Designing a nanobody against a LysR family transcriptional regulator

The target was a LysR family transcriptional regulator from Pseudomonadota, possibly a single domain of it: MDINLNDIAMYVEVVRRKSFTRASKALGIPLSTLSRRITELERAIGTRLLNRTTRRLDLTSGGSFYYQRCRRLVEKLNVAHEGIAEVREKSR

The starting nanobody, numbered sequentially along its chain, was: QVQLQESGGGLVQAGGSLRLSCVASGRISSSSYTVWFRQAPGKERKFVAAIGPRVTEYAESVKGRFTISRDNAKNTVHLQMNSLKPEDTAVYYCHSDGDGGYRSYWGKGTQVTVSS

Here is the predicted structure of the unmutated complex.
């Protein structure tokens, strides 16, 4: 089972910002690419995560579960990256 | 067509316990997820707990105090809430998917009030 970790991070960002458009701008990724990658993630994991409406980002219940679990992992990765940056700053 | 009905809310003193139930009155996929949310007056609705076919997930604020479980034979999901705090006061909603995630269903909510 091939899960693209970048697709998970894209999903987390879309949900966190509650907007494909805002996530697209924040990530520097074209909106159509972002939408396609999340659709591929849904196919790869075998469940829909989002109901895509014109007015609101609406999560399925599986989407809410997946977001809660995945956002914790993404946060841990961000903390790891920050730790490396602090080491470089201190060696000045 | 599926409808969700929450029950088991009420008034309880801090430190007490309540057991919420979410009953589906229609056919729901056995592979679906059910999520409990809560909403205090004037606040955003917040995730509480979720149960899928093989896994559970909890908000950090309720971990260790709340337990989500499922009774597939009765089409029911329970939320056991122990060591309740005034901060747990909210309307509790259940949310579940049908048709492989193409339909979403919400209950009307049940009030939980925890007095100090």
């Amino acid at each position: 089972m091939d899960i693209n970790l970048n697709d998970i991070a894209m999903y987390v960002e879309v949900v966190r910002r509650k907007s494909f458009t805002r996530a697209s701008k924040a990530l520097g990724i074209p909106l159509s690419t972002l939408s396609r990658r999340i659709t591929e993630l849904e196919r790869a994991i075998g469940t829909r995560l989002l109901n895509r409406t014109t007015r609101r980002l609406d999560l399925t219940s599986g989407g809410s579960f997946y977001y809660q679990r995945c956002r914790r992992l993404v946060e841990k990765l961000n903390v790891a990256h920050e730790g490396i940056a602090e080491v470089r700053e201190k060696s000045r | 067509q599926v409808q969700l009905q929450e029950s088991g809310g009420g008034l309880v003193q801090a430190g007490g316990s309540l057991r919420l139930s979410c009953v589906a009155s229609g056919r729901i996929s056995s592979s679906s997820y059910t999520v409990w949310f809560r909403q205090a007056p004037g606040k955003e609705r917040k995730f509480v707990a979720a149960i899928g076919p093989r896994v559970t997930e909890y908000a950090e604020s309720v971990k260790g105090r709340f337990t989500i479980s499922r009774d597939n034979a009765k089409n029911t999901v329970h939320l056991q809430m122990n060591s309740l705090k005034p901060e747990d006061t909210a309307v509790y909603y259940c949310h579940s998917d049908g048709d492989g995630g193409y339909r979403s269903y919400w209950g009307k909510g049940t009030q939980v009030t925890v007095s100090s």

All structures and effects on binding described here, however believable, were computed and not measured.

1. The first mutant, E57W/S96G, underperformed the starting nanobody in silico and could not be placed reliably on the target. Binder Glu57, in CDR2, had rested against target Phe65 and formed salt bridges with target Arg69 and Arg72, while Ser96, in CDR3, only grazed target Ser61. Tryptophan cannot supply that negative charge, a likely cost, although either swap could have contributed.

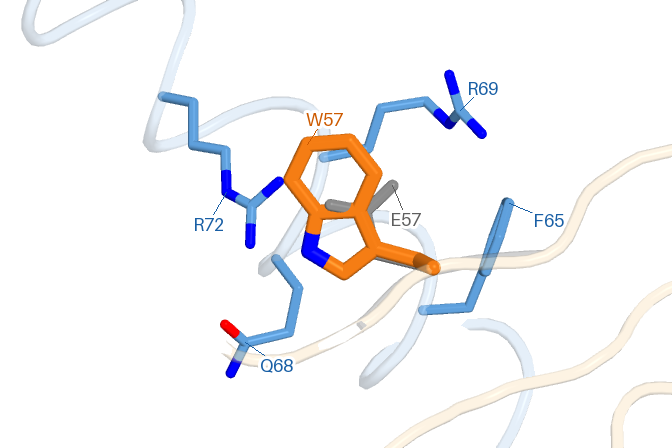
E57W laid onto the earlier pose near target Phe65, Gln68, Arg69 and Arg72, with the old side chain gray, the new one orange and target residues blue. Dashes in these pictures mark polar contacts in a single prediction; the text follows the consensus of the predictions, so the two can differ.

2. V55W/S96N ranked far lower than the starting design. Binder Val55, in CDR2, had made a small hydrophobic contact with target Phe65. The much larger tryptophan may have crowded that ring, but the binding geometry became uncertain, and the swap at position 96 could not be cleared of blame.

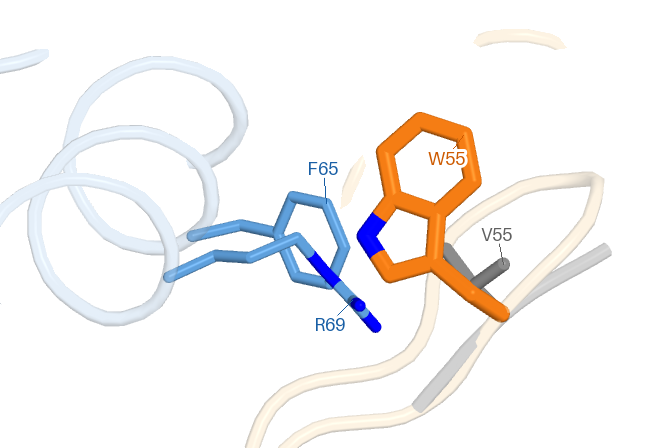
V55W overlaid on the earlier pose beside target Phe65 and Arg69.

3. V55L/Y58R was predicted to be helpful and became the working design. Both CDR2 positions kept their roles: Leu55 lay against target Phe65, and Arg58 hydrogen-bonded to target Arg72 through its backbone, as tyrosine had. Leucine's longer reach may have suited the ring, but the credit belonged to the pair.

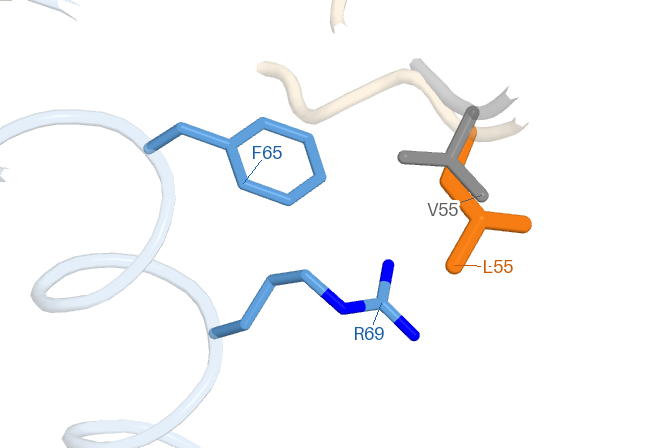
V55L with target Phe65 and Arg69.

4. With L55Q, the modelled interaction got weaker, so leucine stayed. The glutamine still touched target Phe65 and added a hydrogen bond to target Arg69, and binder Val35 gained a contact with target Ser64. Those additions did not translate into a better design, perhaps because a nonpolar side chain was worth more beside the aromatic ring.

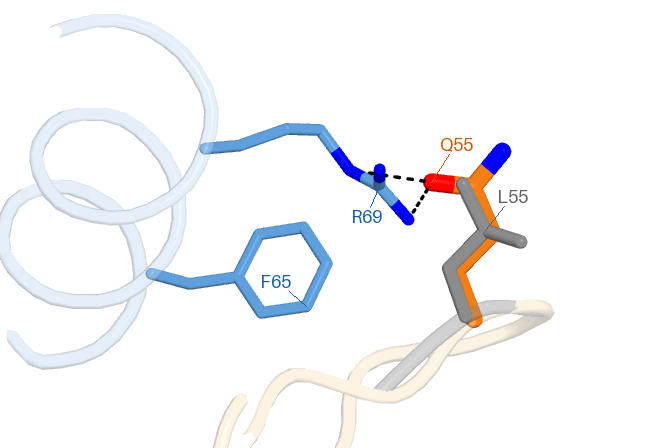
L55Q next to target Phe65 and Arg69.

5. T34S scored above the working design and was carried forward with Leu55 and Arg58. This CDR1 position only brushed target Ser61, both before and after. The swap removed a methyl group and kept the hydroxyl, and the contacts did not explain the gain.

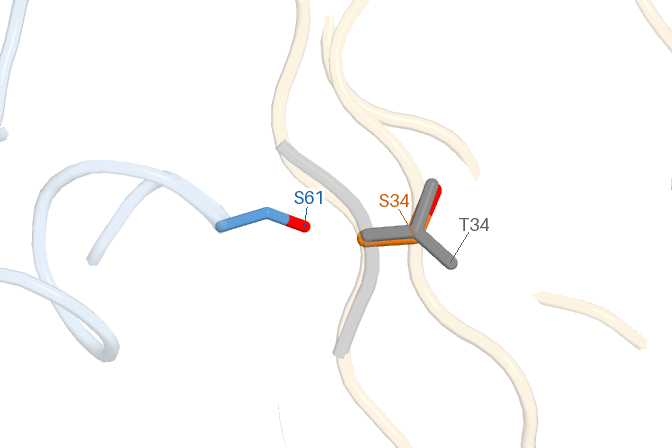
T34S near target Ser61.

6. Y33D/S96V was predicted to be very harmful, and no dependable complex emerged. Binder Tyr33, in CDR1, had covered target Ser61, Gly62 and Phe65 along a helix. A short, charged aspartate would be a poor substitute for that broad ring, though the valine introduced in CDR3 may also have mattered.

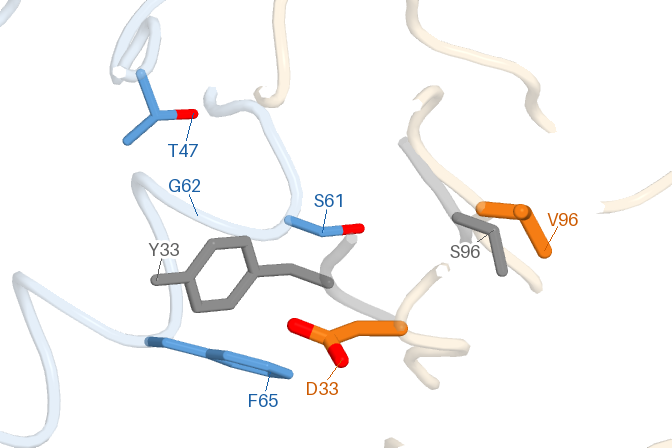
Y33D/S96V with target Thr47, Ser61, Gly62 and Phe65.

7. D97F ranked far below the working design. Binder Asp97, in CDR3, had nestled against target Thr60 and Ser61, hydrogen-bonding to Ser61 and to the backbone of Ser61 and Gly62. A loop turns into a helix there, and exposed backbone NH groups at the start of a helix generally welcome a carboxylate. Phenylalanine could offer no such bonds, which probably explained why its placement was unresolved.

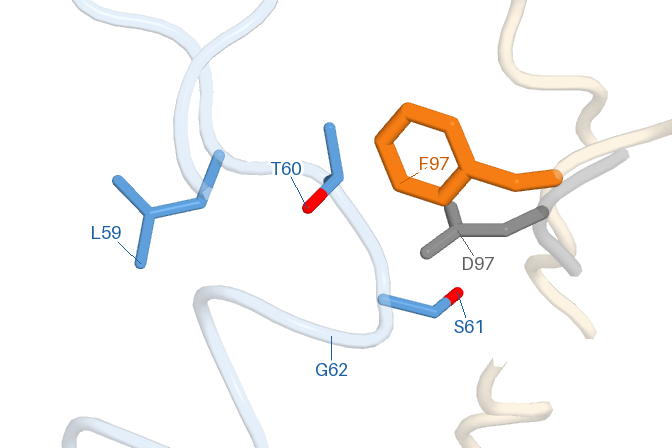
D97F superimposed on the earlier pose at target Leu59, Thr60, Ser61 and Gly62.

8. S34D/G101F underperformed badly in silico, with no trustworthy binding geometry. Binder Ser34 had only skimmed target Ser61, and Gly101, in CDR3, had lightly touched target Thr47, Arg48 and Thr60. So little contact was at stake that the new charge or the new bulk seemed the likelier problem, and the two could not be separated.

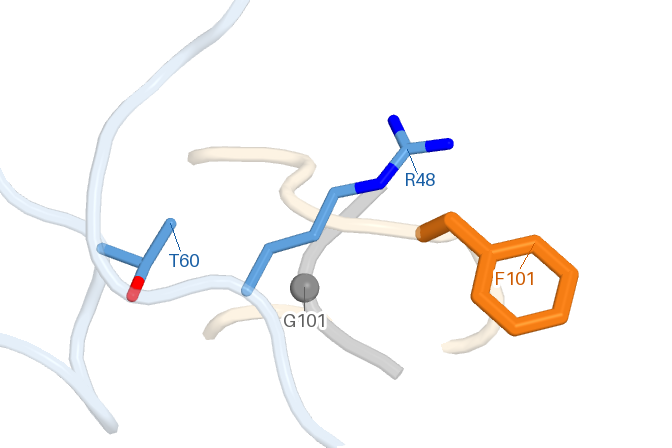
G101F laid onto the earlier pose near target Arg48 and Thr60.

9. Y33F/G101S scored far below the working design. Binder Phe33 kept the tyrosine's contacts with target Ser61, Gly62 and Phe65 and also reached Thr47. However, Ser101 had no consistent partner, and binder His95 no longer sat snugly against target Ser61. Keeping an aromatic ring was not enough in this pair, though the missing hydroxyl was not tested by itself.

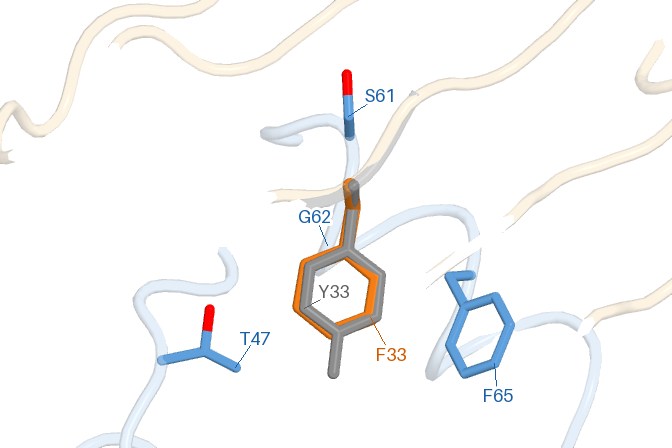
Y33F among target Thr47, Ser61, Gly62 and Phe65.

10. G101N was predicted to be harmless, ranking about level with the working design, which kept its glycine. The asparagine only grazed target Arg48, while binder Ser104 picked up a hydrogen bond to target Asn51. Glycine was therefore not essential at this peripheral position, a hint that the partner swaps might have mattered more in mutants 8 and 9.

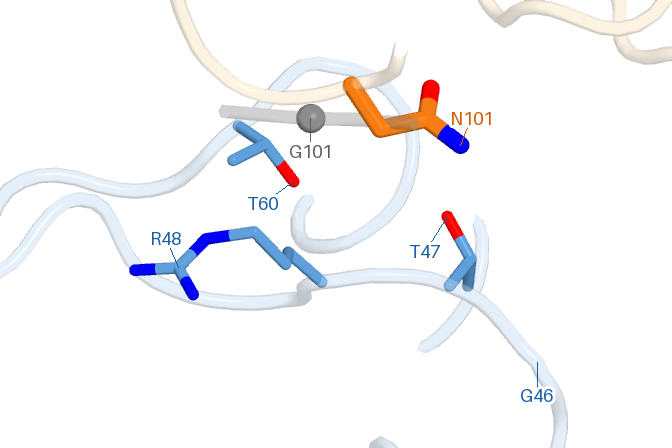
G101N beside target Gly46, Thr47, Arg48 and Thr60.

11. G52V made the modelled interaction much weaker and left the nanobody's position in doubt. Binder Gly52, in CDR2, had made only a faint contact with target Phe65. A branched side chain may have lacked room there, or the loop may have needed a backbone shape that glycine adopts more easily.

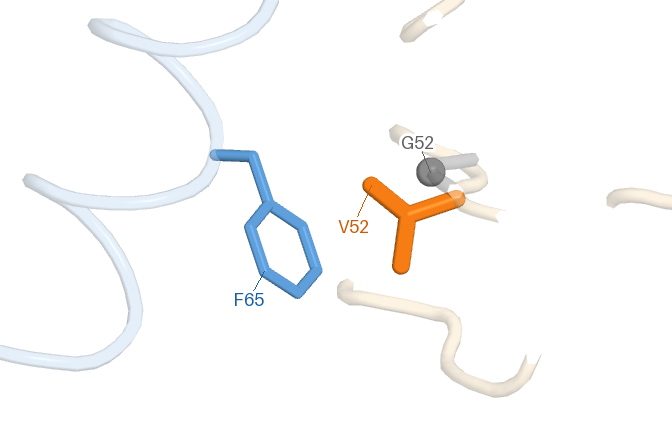
G52V close to target Phe65.

12. D97Y ranked far lower than the working design, again without a reliable complex. Unlike phenylalanine, tyrosine could form a hydrogen bond, but only from the far end of a large ring. It presumably could not reproduce the close bonds that binder Asp97 made to target Ser61 and Gly62.

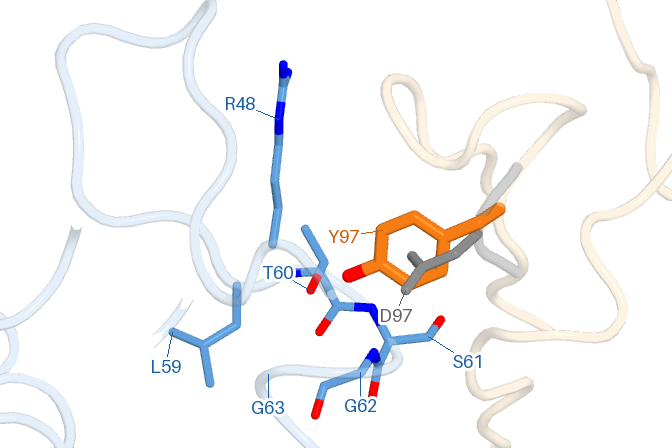
D97Y overlaid on the earlier pose at target Arg48 and Leu59 through Gly63.

13. E57W, this time alone, was predicted to be strongly harmful. In the working design, binder Glu57 lay along target Phe65, Gln68 and Arg69 and formed a salt bridge with Arg69. With tryptophan, no convincing arrangement was found. This swap was thus sufficient to do damage, plausibly by trading a matched charge for bulk.

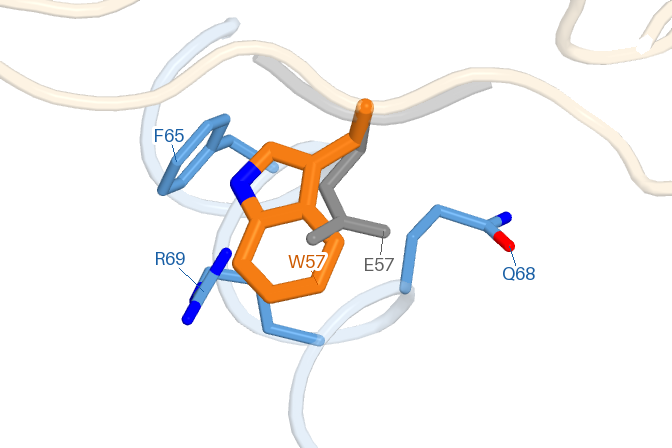
E57W superimposed on the earlier pose near target Phe65, Gln68 and Arg69.

14. E57R also scored far below the working design, and its docking was uncertain. Arginine kept a long, flexible chain but put a positive charge where the binder had paired with target Arg69. Repulsion was a reasonable inference, and together with the tryptophan result it pointed to the value of the acid.

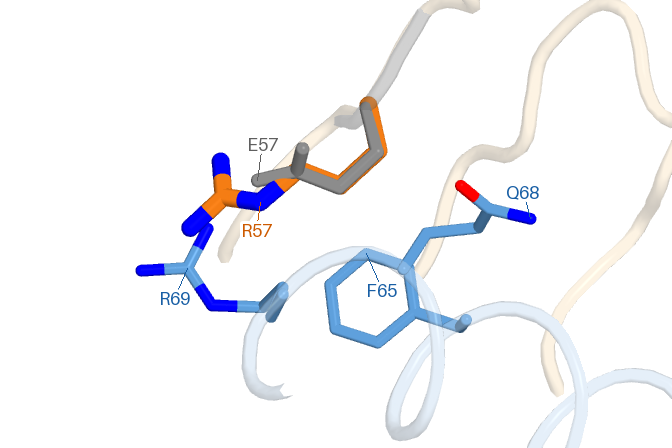
E57R laid onto the earlier pose facing target Phe65, Gln68 and Arg69.

15. With V35Y/S96Y, the modelled interaction became far weaker. Binder Val35, in CDR1, had rested against target Ser61, which Ser96 only just reached. Two large rings may have overfilled the space around the start of the helix, but no dependable structure showed whether one or both were responsible.

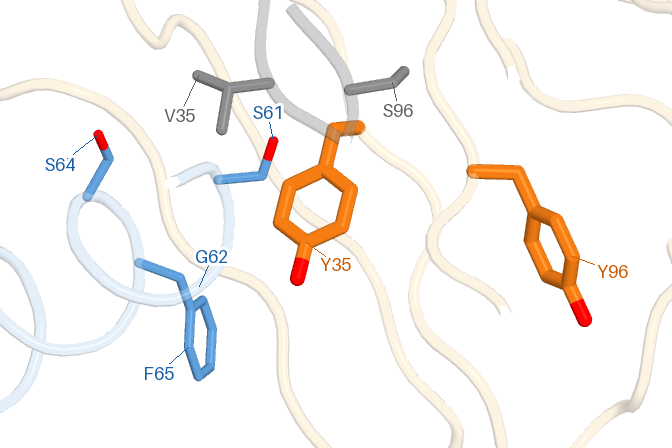
V35Y/S96Y around target Ser61, Gly62, Ser64 and Phe65.

16. Y33G/E57L underperformed by a wide margin in silico and could not be positioned with confidence. Glycine removed the binder's ring over target Ser61, Gly62 and Phe65, while leucine gave up the salt bridge to target Arg69. Either loss could have been enough, and both lay on the same target helix.

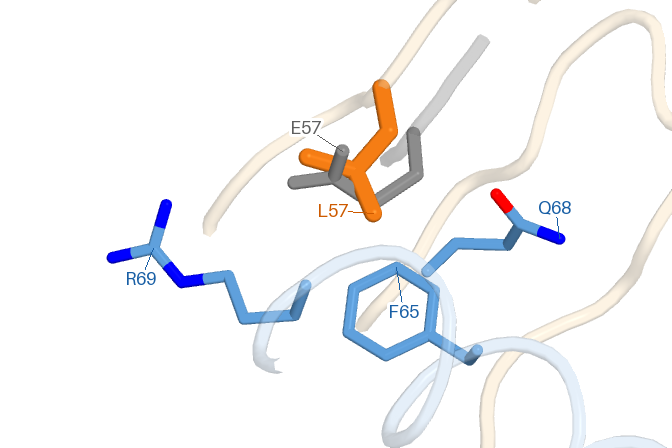
E57L with target Phe65, Gln68 and Arg69.

17. D97Q ranked far lower, although it did yield a modelled complex. Gln97 still touched target Ser61, bonded to it through its own backbone and formed a hydrogen bond with target Thr47, but the bonds to the backbone of Ser61 and Gly62 were gone. Binder Tyr33 and Ser104 gained hydrogen bonds to Ser61, whereas His95 lost its own and Leu55 left target Phe65. Polarity alone seemed insufficient, and all three replacements suggested a need for aspartate's short reach, its charge or both.

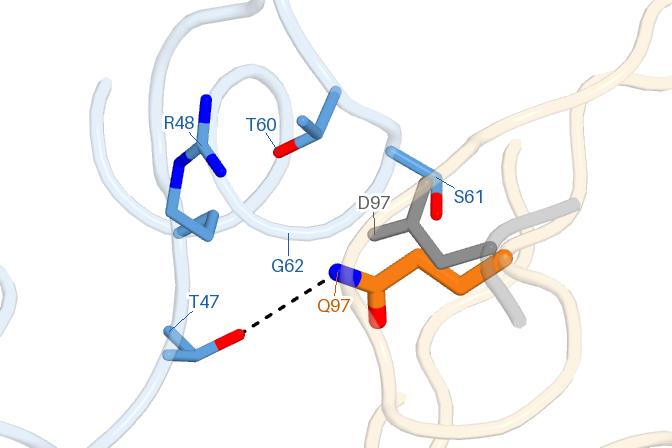
D97Q near target Thr47, Arg48, Thr60, Ser61 and Gly62.

18. A50E/I51Y was predicted to be highly harmful, leaving no credible placement. In CDR2, binder Ala50 had sat against target Phe65, and Ile51 had only brushed it. Glutamate may have forced a charge against the hydrophobic ring, or tyrosine may have disturbed the loop's support.

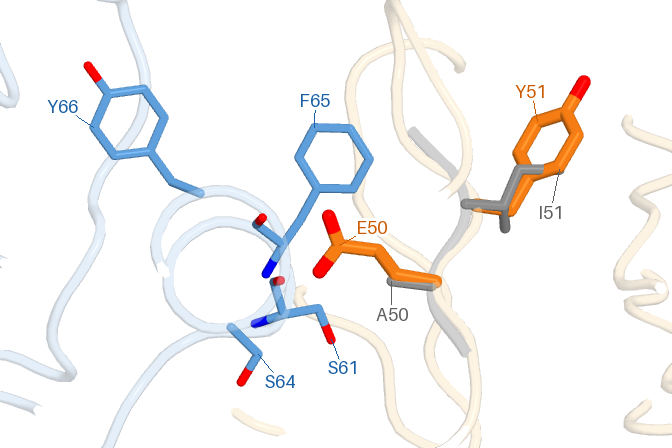
A50E/I51Y overlaid on the earlier pose beside target Ser61, Ser64, Phe65 and Tyr66.

19. H95Y scored far below the working design, and its binding geometry remained unsettled. Binder His95, in CDR3, had fitted against target Thr60 and Ser61, hydrogen-bonding to Ser61 through both side chain and backbone. The longer tyrosine lacks histidine's ring nitrogens and probably could not preserve that close polar fit.

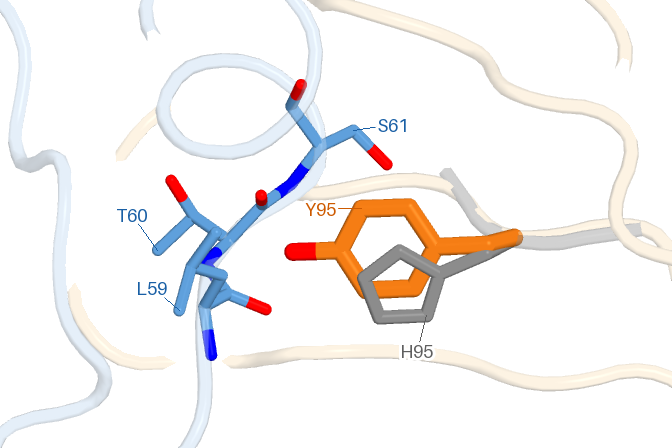
H95Y superimposed on the earlier pose at target Leu59, Thr60 and Ser61.

The best design overall was mutant 5, carrying T34S/V55L/Y58R. It ranked far higher than the starting nanobody, though its predicted interface was only moderately confident. Its sequence was: QVQLQESGGGLVQAGGSLRLSCVASGRISSSSYSVWFRQAPGKERKFVAAIGPRLTERAESVKGRFTISRDNAKNTVHLQMNSLKPEDTAVYYCHSDGDGGYRSYWGKGTQVTVSS

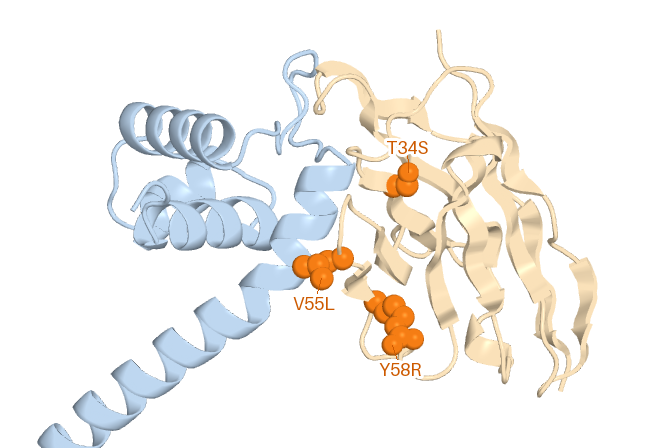
The whole final complex, with the target pale blue, the binder pale orange and side chains that differ from the start as orange spheres.

The predictions favored a binder that gripped the start of one target helix and followed its exposed face. At target Thr60, Ser61 and Gly62, they favored a compact hydrogen-bonding arrangement from binder His95 and Asp97, with Val35 alongside and Tyr33 stretching toward Phe65. Around that target ring, they favored small to medium nonpolar side chains, Ala50 and Leu55, with glycine kept at 52. Opposite target Arg69, they favored the acidic Glu57. Binder Glu44, Phe47 and Tyr102 also met target Lys18, Gln68 and Arg48, respectively, but were never varied.

The models argued against bulky rings at binder positions 57, 95 and 97, a positive charge at 57, a branched side chain at 52, and glutamine at 55 or 97, even where it brought new hydrogen bonds. The evidence at 33, 35, 50, 51 and 96 was less direct, since it came only from paired swaps. Overall, the predictions favored keeping the charged and hydrogen-bonding anchors intact and making modest changes around them.